Student: The target is a Terrabacteria dual-specificity phosphatase annotated as laforin, possibly just one domain of it.

Its sequence: MDDASRILPTLFIGRAPATAADVAGLKRRGISAVLSLQTDDDLAALGLSWNRLEEWYRAAAIAAHRLPIDDWSAQAMIARLDQAVQALDRLLAAGHTVYLHCTAGVNRSPSVALGYLRQVKKEPLGRALRRITRSRPQAAPYPDVLGVLR

The starting minibinder: QKEEFYELYQEFMEALDEFLAEKKGAKGIDEETLKKFWEEFKKKNKGKSSLDMKKIKEYFEVFAEDYLE

Where do they meet?

Tutor: Binder helix 1 lies along target loops bearing W72, V106 and P137 to A140. Helix 3 covers the target helices bearing L125 to T133, P143 and L146. The binder ends at position 69, so higher numbers belong to the target. Every structure and outcome here is computed, not measured.

Student: What does K2Q+Y59N do?

Tutor: It brings a large predicted loss. Binder K2 rests on target W72, while Y59 lies against A140, P143 and L146 and hydrogen-bonds to the P141 backbone. The mutant has no reliable pose. Losing that ring plausibly matters, but the substitutions cannot be separated.

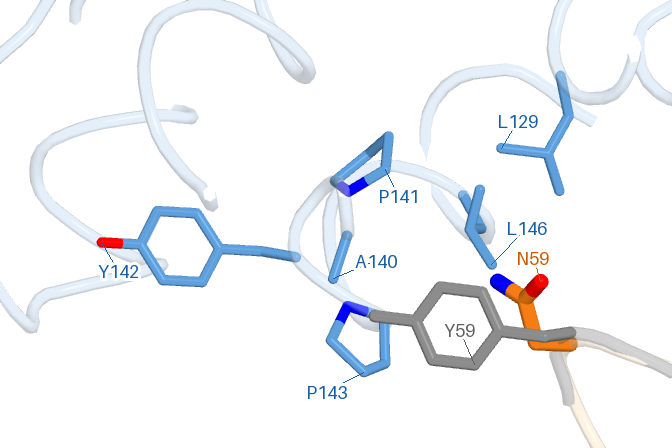
Y59N overlaid on the earlier pose near target A140, P141, P143 and L146, with the old side chain gray, the new orange and target residues blue. Throughout, dashed lines are the polar contacts of just the one model drawn; the description keeps to bonds found in a majority of the models.

Student: And K2R+D66Y?

Tutor: That comes out far ahead in the prediction and becomes the current lead. R2 stays on W72. Y66 keeps the aspartate's contacts with G126 and R127 and adds P124, perhaps because a ring covers more surface. Binder D17 also gains a salt bridge to R130, while Y67 lets go of it.

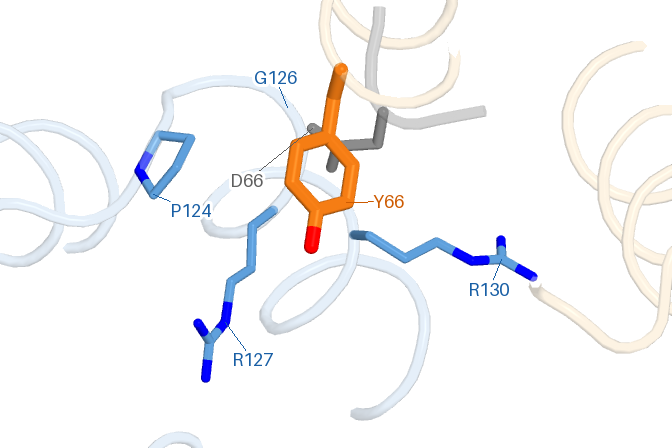
D66Y with target P124, G126, R127 and R130.

Student: What about Y6L+K42V+E58I?

Tutor: A predicted gain, and all three carry forward. I58 replaces a glutamate near the like-charged D144 and touches L146, probably trading repulsion for hydrophobic contact. L6 keeps V106 but gives up the hydrogen bond to N107. R2 now bonds to N107 and pairs with D71. Position 42 stays off the interface.

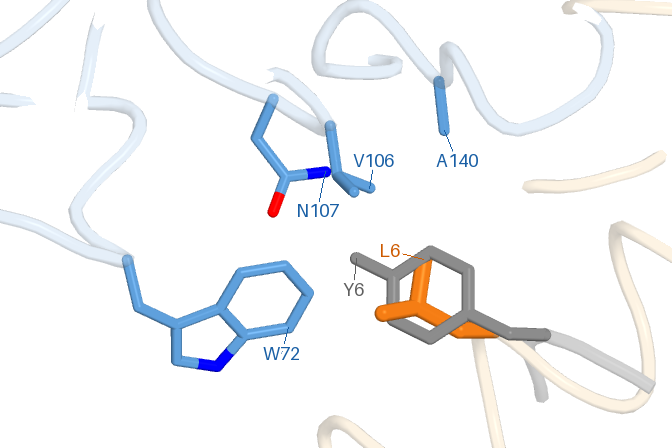
Y6L with target W72, V106, N107 and A140.

Student: How does M13H+D17L+Y67N fare?

Tutor: It is expected to be a much weaker binder. H13 trades methionine's contact with T133 for the Q138 to A140 loop. L17 and N67 lose polar links to R130, and binder F63 slips off L129 and R130, suggesting a looser hold on that helix.

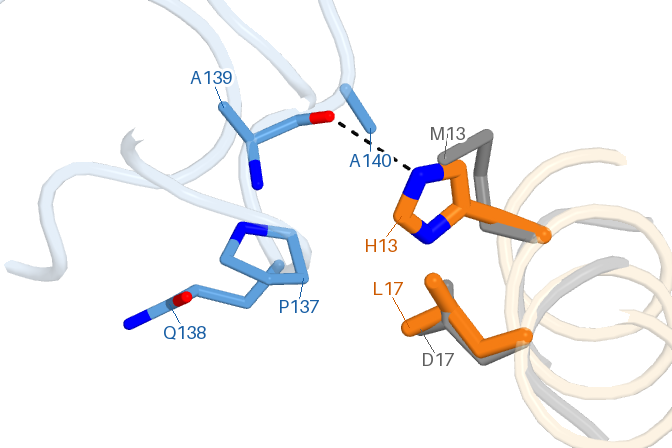
M13H and D17L near target P137 to A140, with the old binder overlaid on the new pose.

Student: And R2N+L20I+F63Y?

Tutor: This falls behind in the prediction. N2 loses D71, W72 and N107, probably being too short, and I20 loses a faint touch on R130. Y63 keeps the ring's contacts and hydrogen-bonds to T133, but binder M13 loses its contact there.

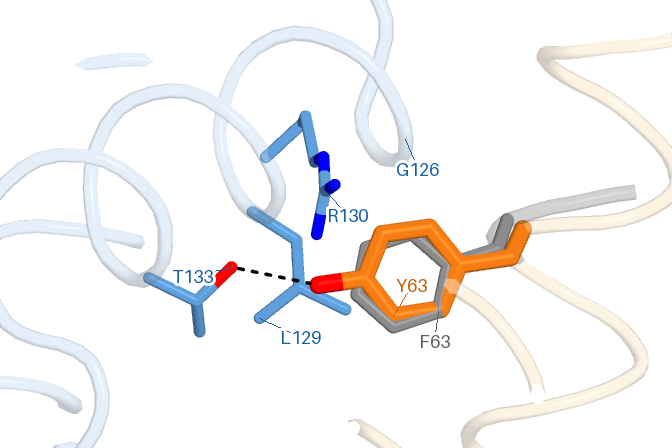
F63Y with target L129, R130 and T133.

Student: What happens with R2Y+F63D+Y66F?

Tutor: The predicted loss is large. Y2 retains W72 and N107 but cannot form the D71 salt bridge. D63 pairs with R130 yet abandons L129, likely a poor trade beside a hydrophobic residue. F66 keeps G126 and R127 and adds P124.

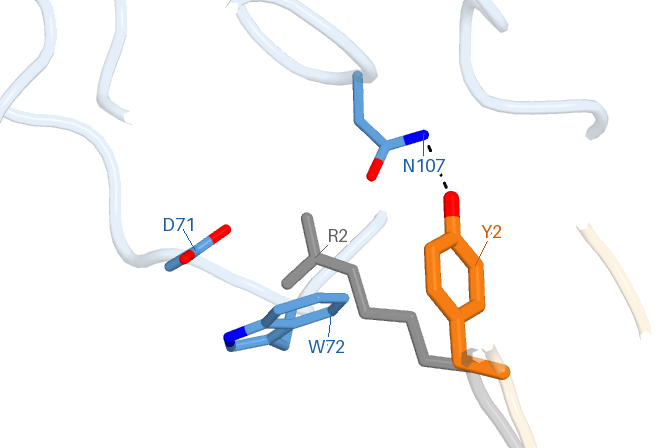
R2Y with target D71, W72 and N107.

Student: What of L16F+I29L+Y67E?

Tutor: It is expected to be a stronger binder and becomes the current lead. The contacts do not explain why: F16 only grazes R130, loop position 29 has no lasting target contact, and E67 drops the hydrogen bond Y67 makes to R130 in the previous lead.

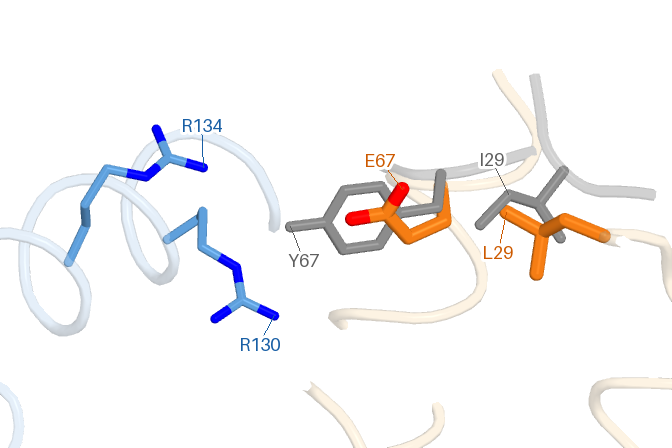
Y67E and I29L, with target R130 and R134.

Student: And R2L+K55M+I58F?

Tutor: That lands far behind in the prediction. L2 merely brushes V106, losing all of arginine's partners. M55 stays on P143, but F58 loses L146 and binder F5 leaves P143. Extra hydrophobic bulk apparently does not replace well-fitted contacts.

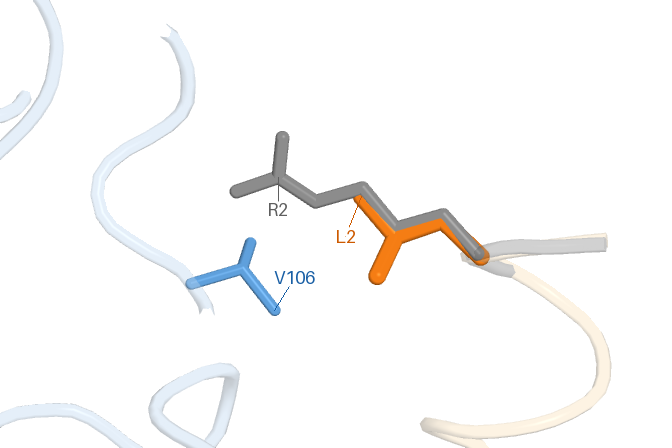
R2L near target V106, with the old binder overlaid on the new pose.

Student: How about R2M+D17E+Y66N?

Tutor: A predicted loss. M2 keeps only W72, perhaps because it lacks arginine's charged, hydrogen-bonding tip. E17 loses the R130 salt bridge, though binder E67 picks one up. N66 keeps G126 and R127 and adds a backbone hydrogen bond to R127.

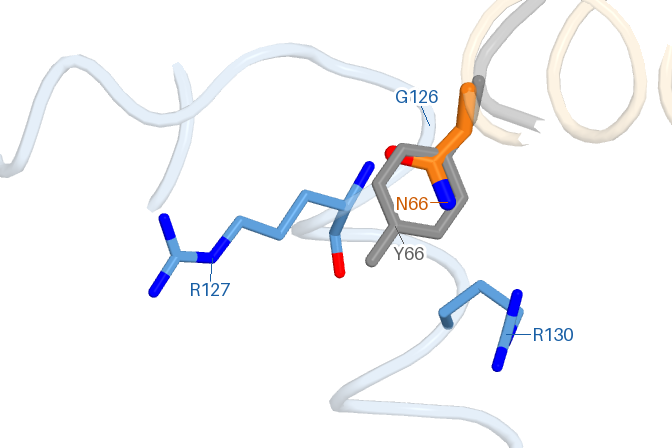
Y66N with target G126, R127 and R130.

Student: What does E11I+D17N do?

Tutor: It comes out about level in the prediction, so the current lead stays. Position 11 is off the interface either way. N17 loses the salt bridge to R130, which suggests that pairing is dispensable.

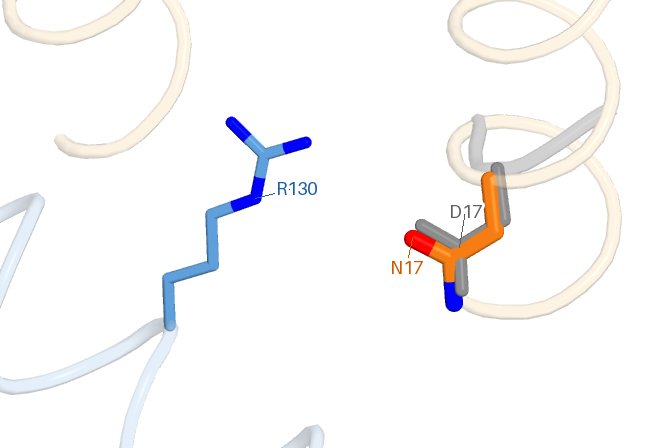
D17N with target R130.

Student: And Q10E+D17N+V42I?

Tutor: Again there is little predicted change, and nothing carries forward. This time N17 hydrogen-bonds to R130. E10 loses glutamine's bond to the P137 backbone, as a carboxylate has no hydrogen to donate, apparently at little cost. I42 remains away from the target.

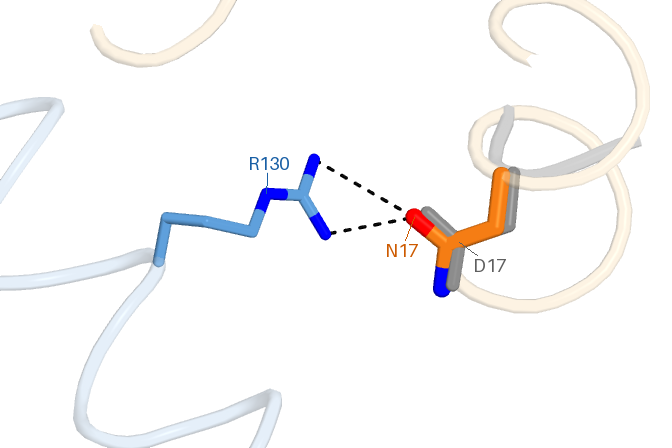
D17N with target R130.

Student: What about L6H+D17Y?

Tutor: This mutant is expected to be a weaker binder. H6 only skims V106 and Q138, where leucine sits against V106. Y17 swaps the R130 salt bridge for R134 contact and a hydrogen bond to T133. Binder K24 also ends up near R130, where like charges may repel.

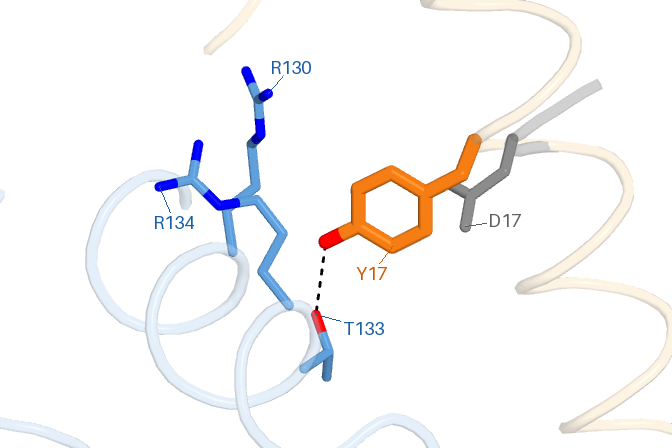
D17Y with target R130, T133 and R134.

Student: How does V62Y+F63Y turn out?

Tutor: Far behind in the prediction. V62 nestles among L125, L129, L146 and R150, whereas Y62 loses L129. Y63 again bonds to T133, but binder F5 and I58 leave P143, and E61 loses its salt bridge to R150. Crowding at 62 may be prying the binder away.

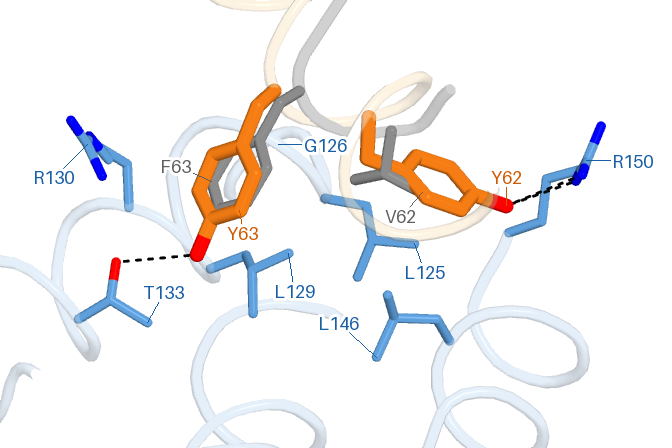
V62Y and F63Y with target L125, L129, T133, L146 and R150.

Student: And R2Q+D17Y?

Tutor: The result is a predicted loss. Q2 holds W72 but loses D71 and N107. Y17 lies against R130 and R134 and bonds to T133, while E67 takes over the R130 salt bridge. Both substitutions echo other losing mutants, so either could be responsible.

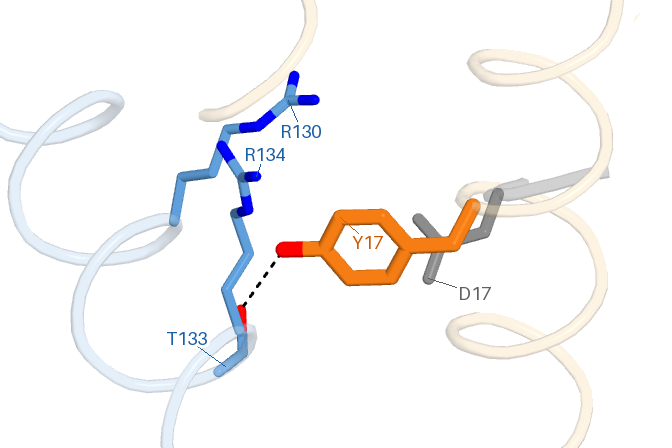
D17Y with target R130, T133 and R134.

Student: What happens with E61D+E65R?

Tutor: It roughly ties the current lead in the prediction and is not kept. Both glutamates form salt bridges with R150, and neither replacement holds a target contact. Those pairs seem to add little, perhaps because water competes for them.

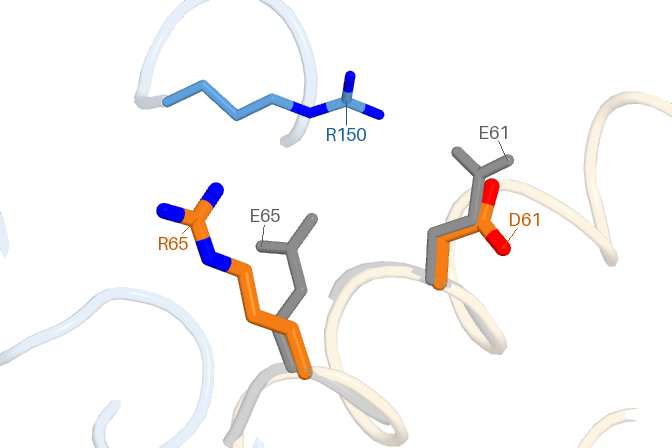
E61D and E65R with target R150.

Student: And K55L+Y59R?

Tutor: That gives a large predicted loss. The pose shifts: L55 moves from P143 to A140, and R59 leaves P141, P143 and L146 for L129, T133 and the backbone of P137 and A139. Binder R2 loses D71 and W72. The tyrosine probably helps fix the binder's position.

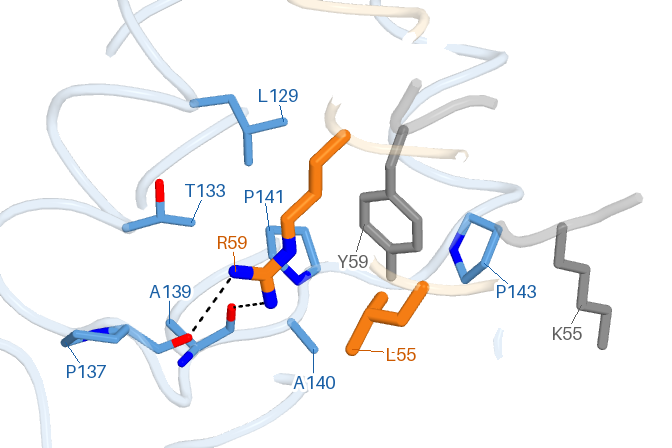
Y59R and K55L with target L129, T133, P137, A139, A140, P141 and P143.

Student: Which design is best overall?

Tutor: The one carrying K2R+Y6L+L16F+I29L+K42V+E58I+D66Y+Y67E. It comes out far ahead of the start in the prediction, with a confidently modelled interface.

Its sequence: QREEFLELYQEFMEAFDEFLAEKKGAKGLDEETLKKFWEEFVKKNKGKSSLDMKKIKIYFEVFAEYELE

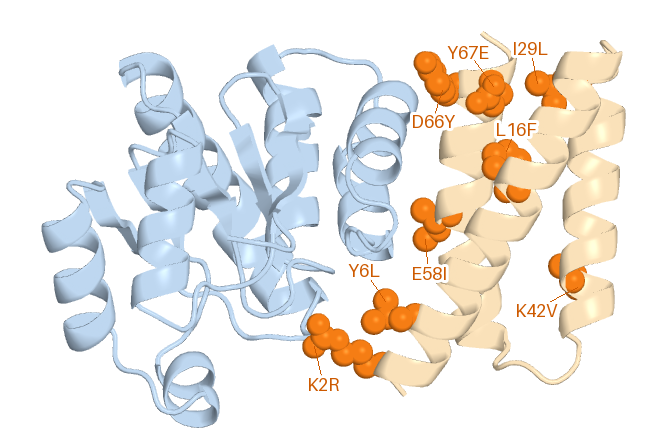
The final complex, with the target pale blue, the binder pale orange and side chains that differ from the start as orange spheres.

Student: So what does this target want from a binder?

Tutor: Substitutions come in groups, so individual roles are inferred. On helix 3, the predictions favor a hydrophobic face: isoleucine at 58 and tyrosine at 59 over target P143 and L146, compact valine at 62 among the leucines, phenylalanine at 63 against L129 and R130, and tyrosine at 66 over G126 and R127.

On helix 1, they favor arginine at 2, which reaches D71, W72 and N107 together; every mutant replacing it falls behind. The best design also places leucine at 6 on V106, tyrosine at 9 on A139 and A140, and methionine at 13 on T133.

The salt bridges from 17, 61 and 65 look optional. The predictions argue against removing the ring at 59, crowding 62, putting an acid at 58 or 63, or placing bulky hydrophobic or aromatic residues at 17.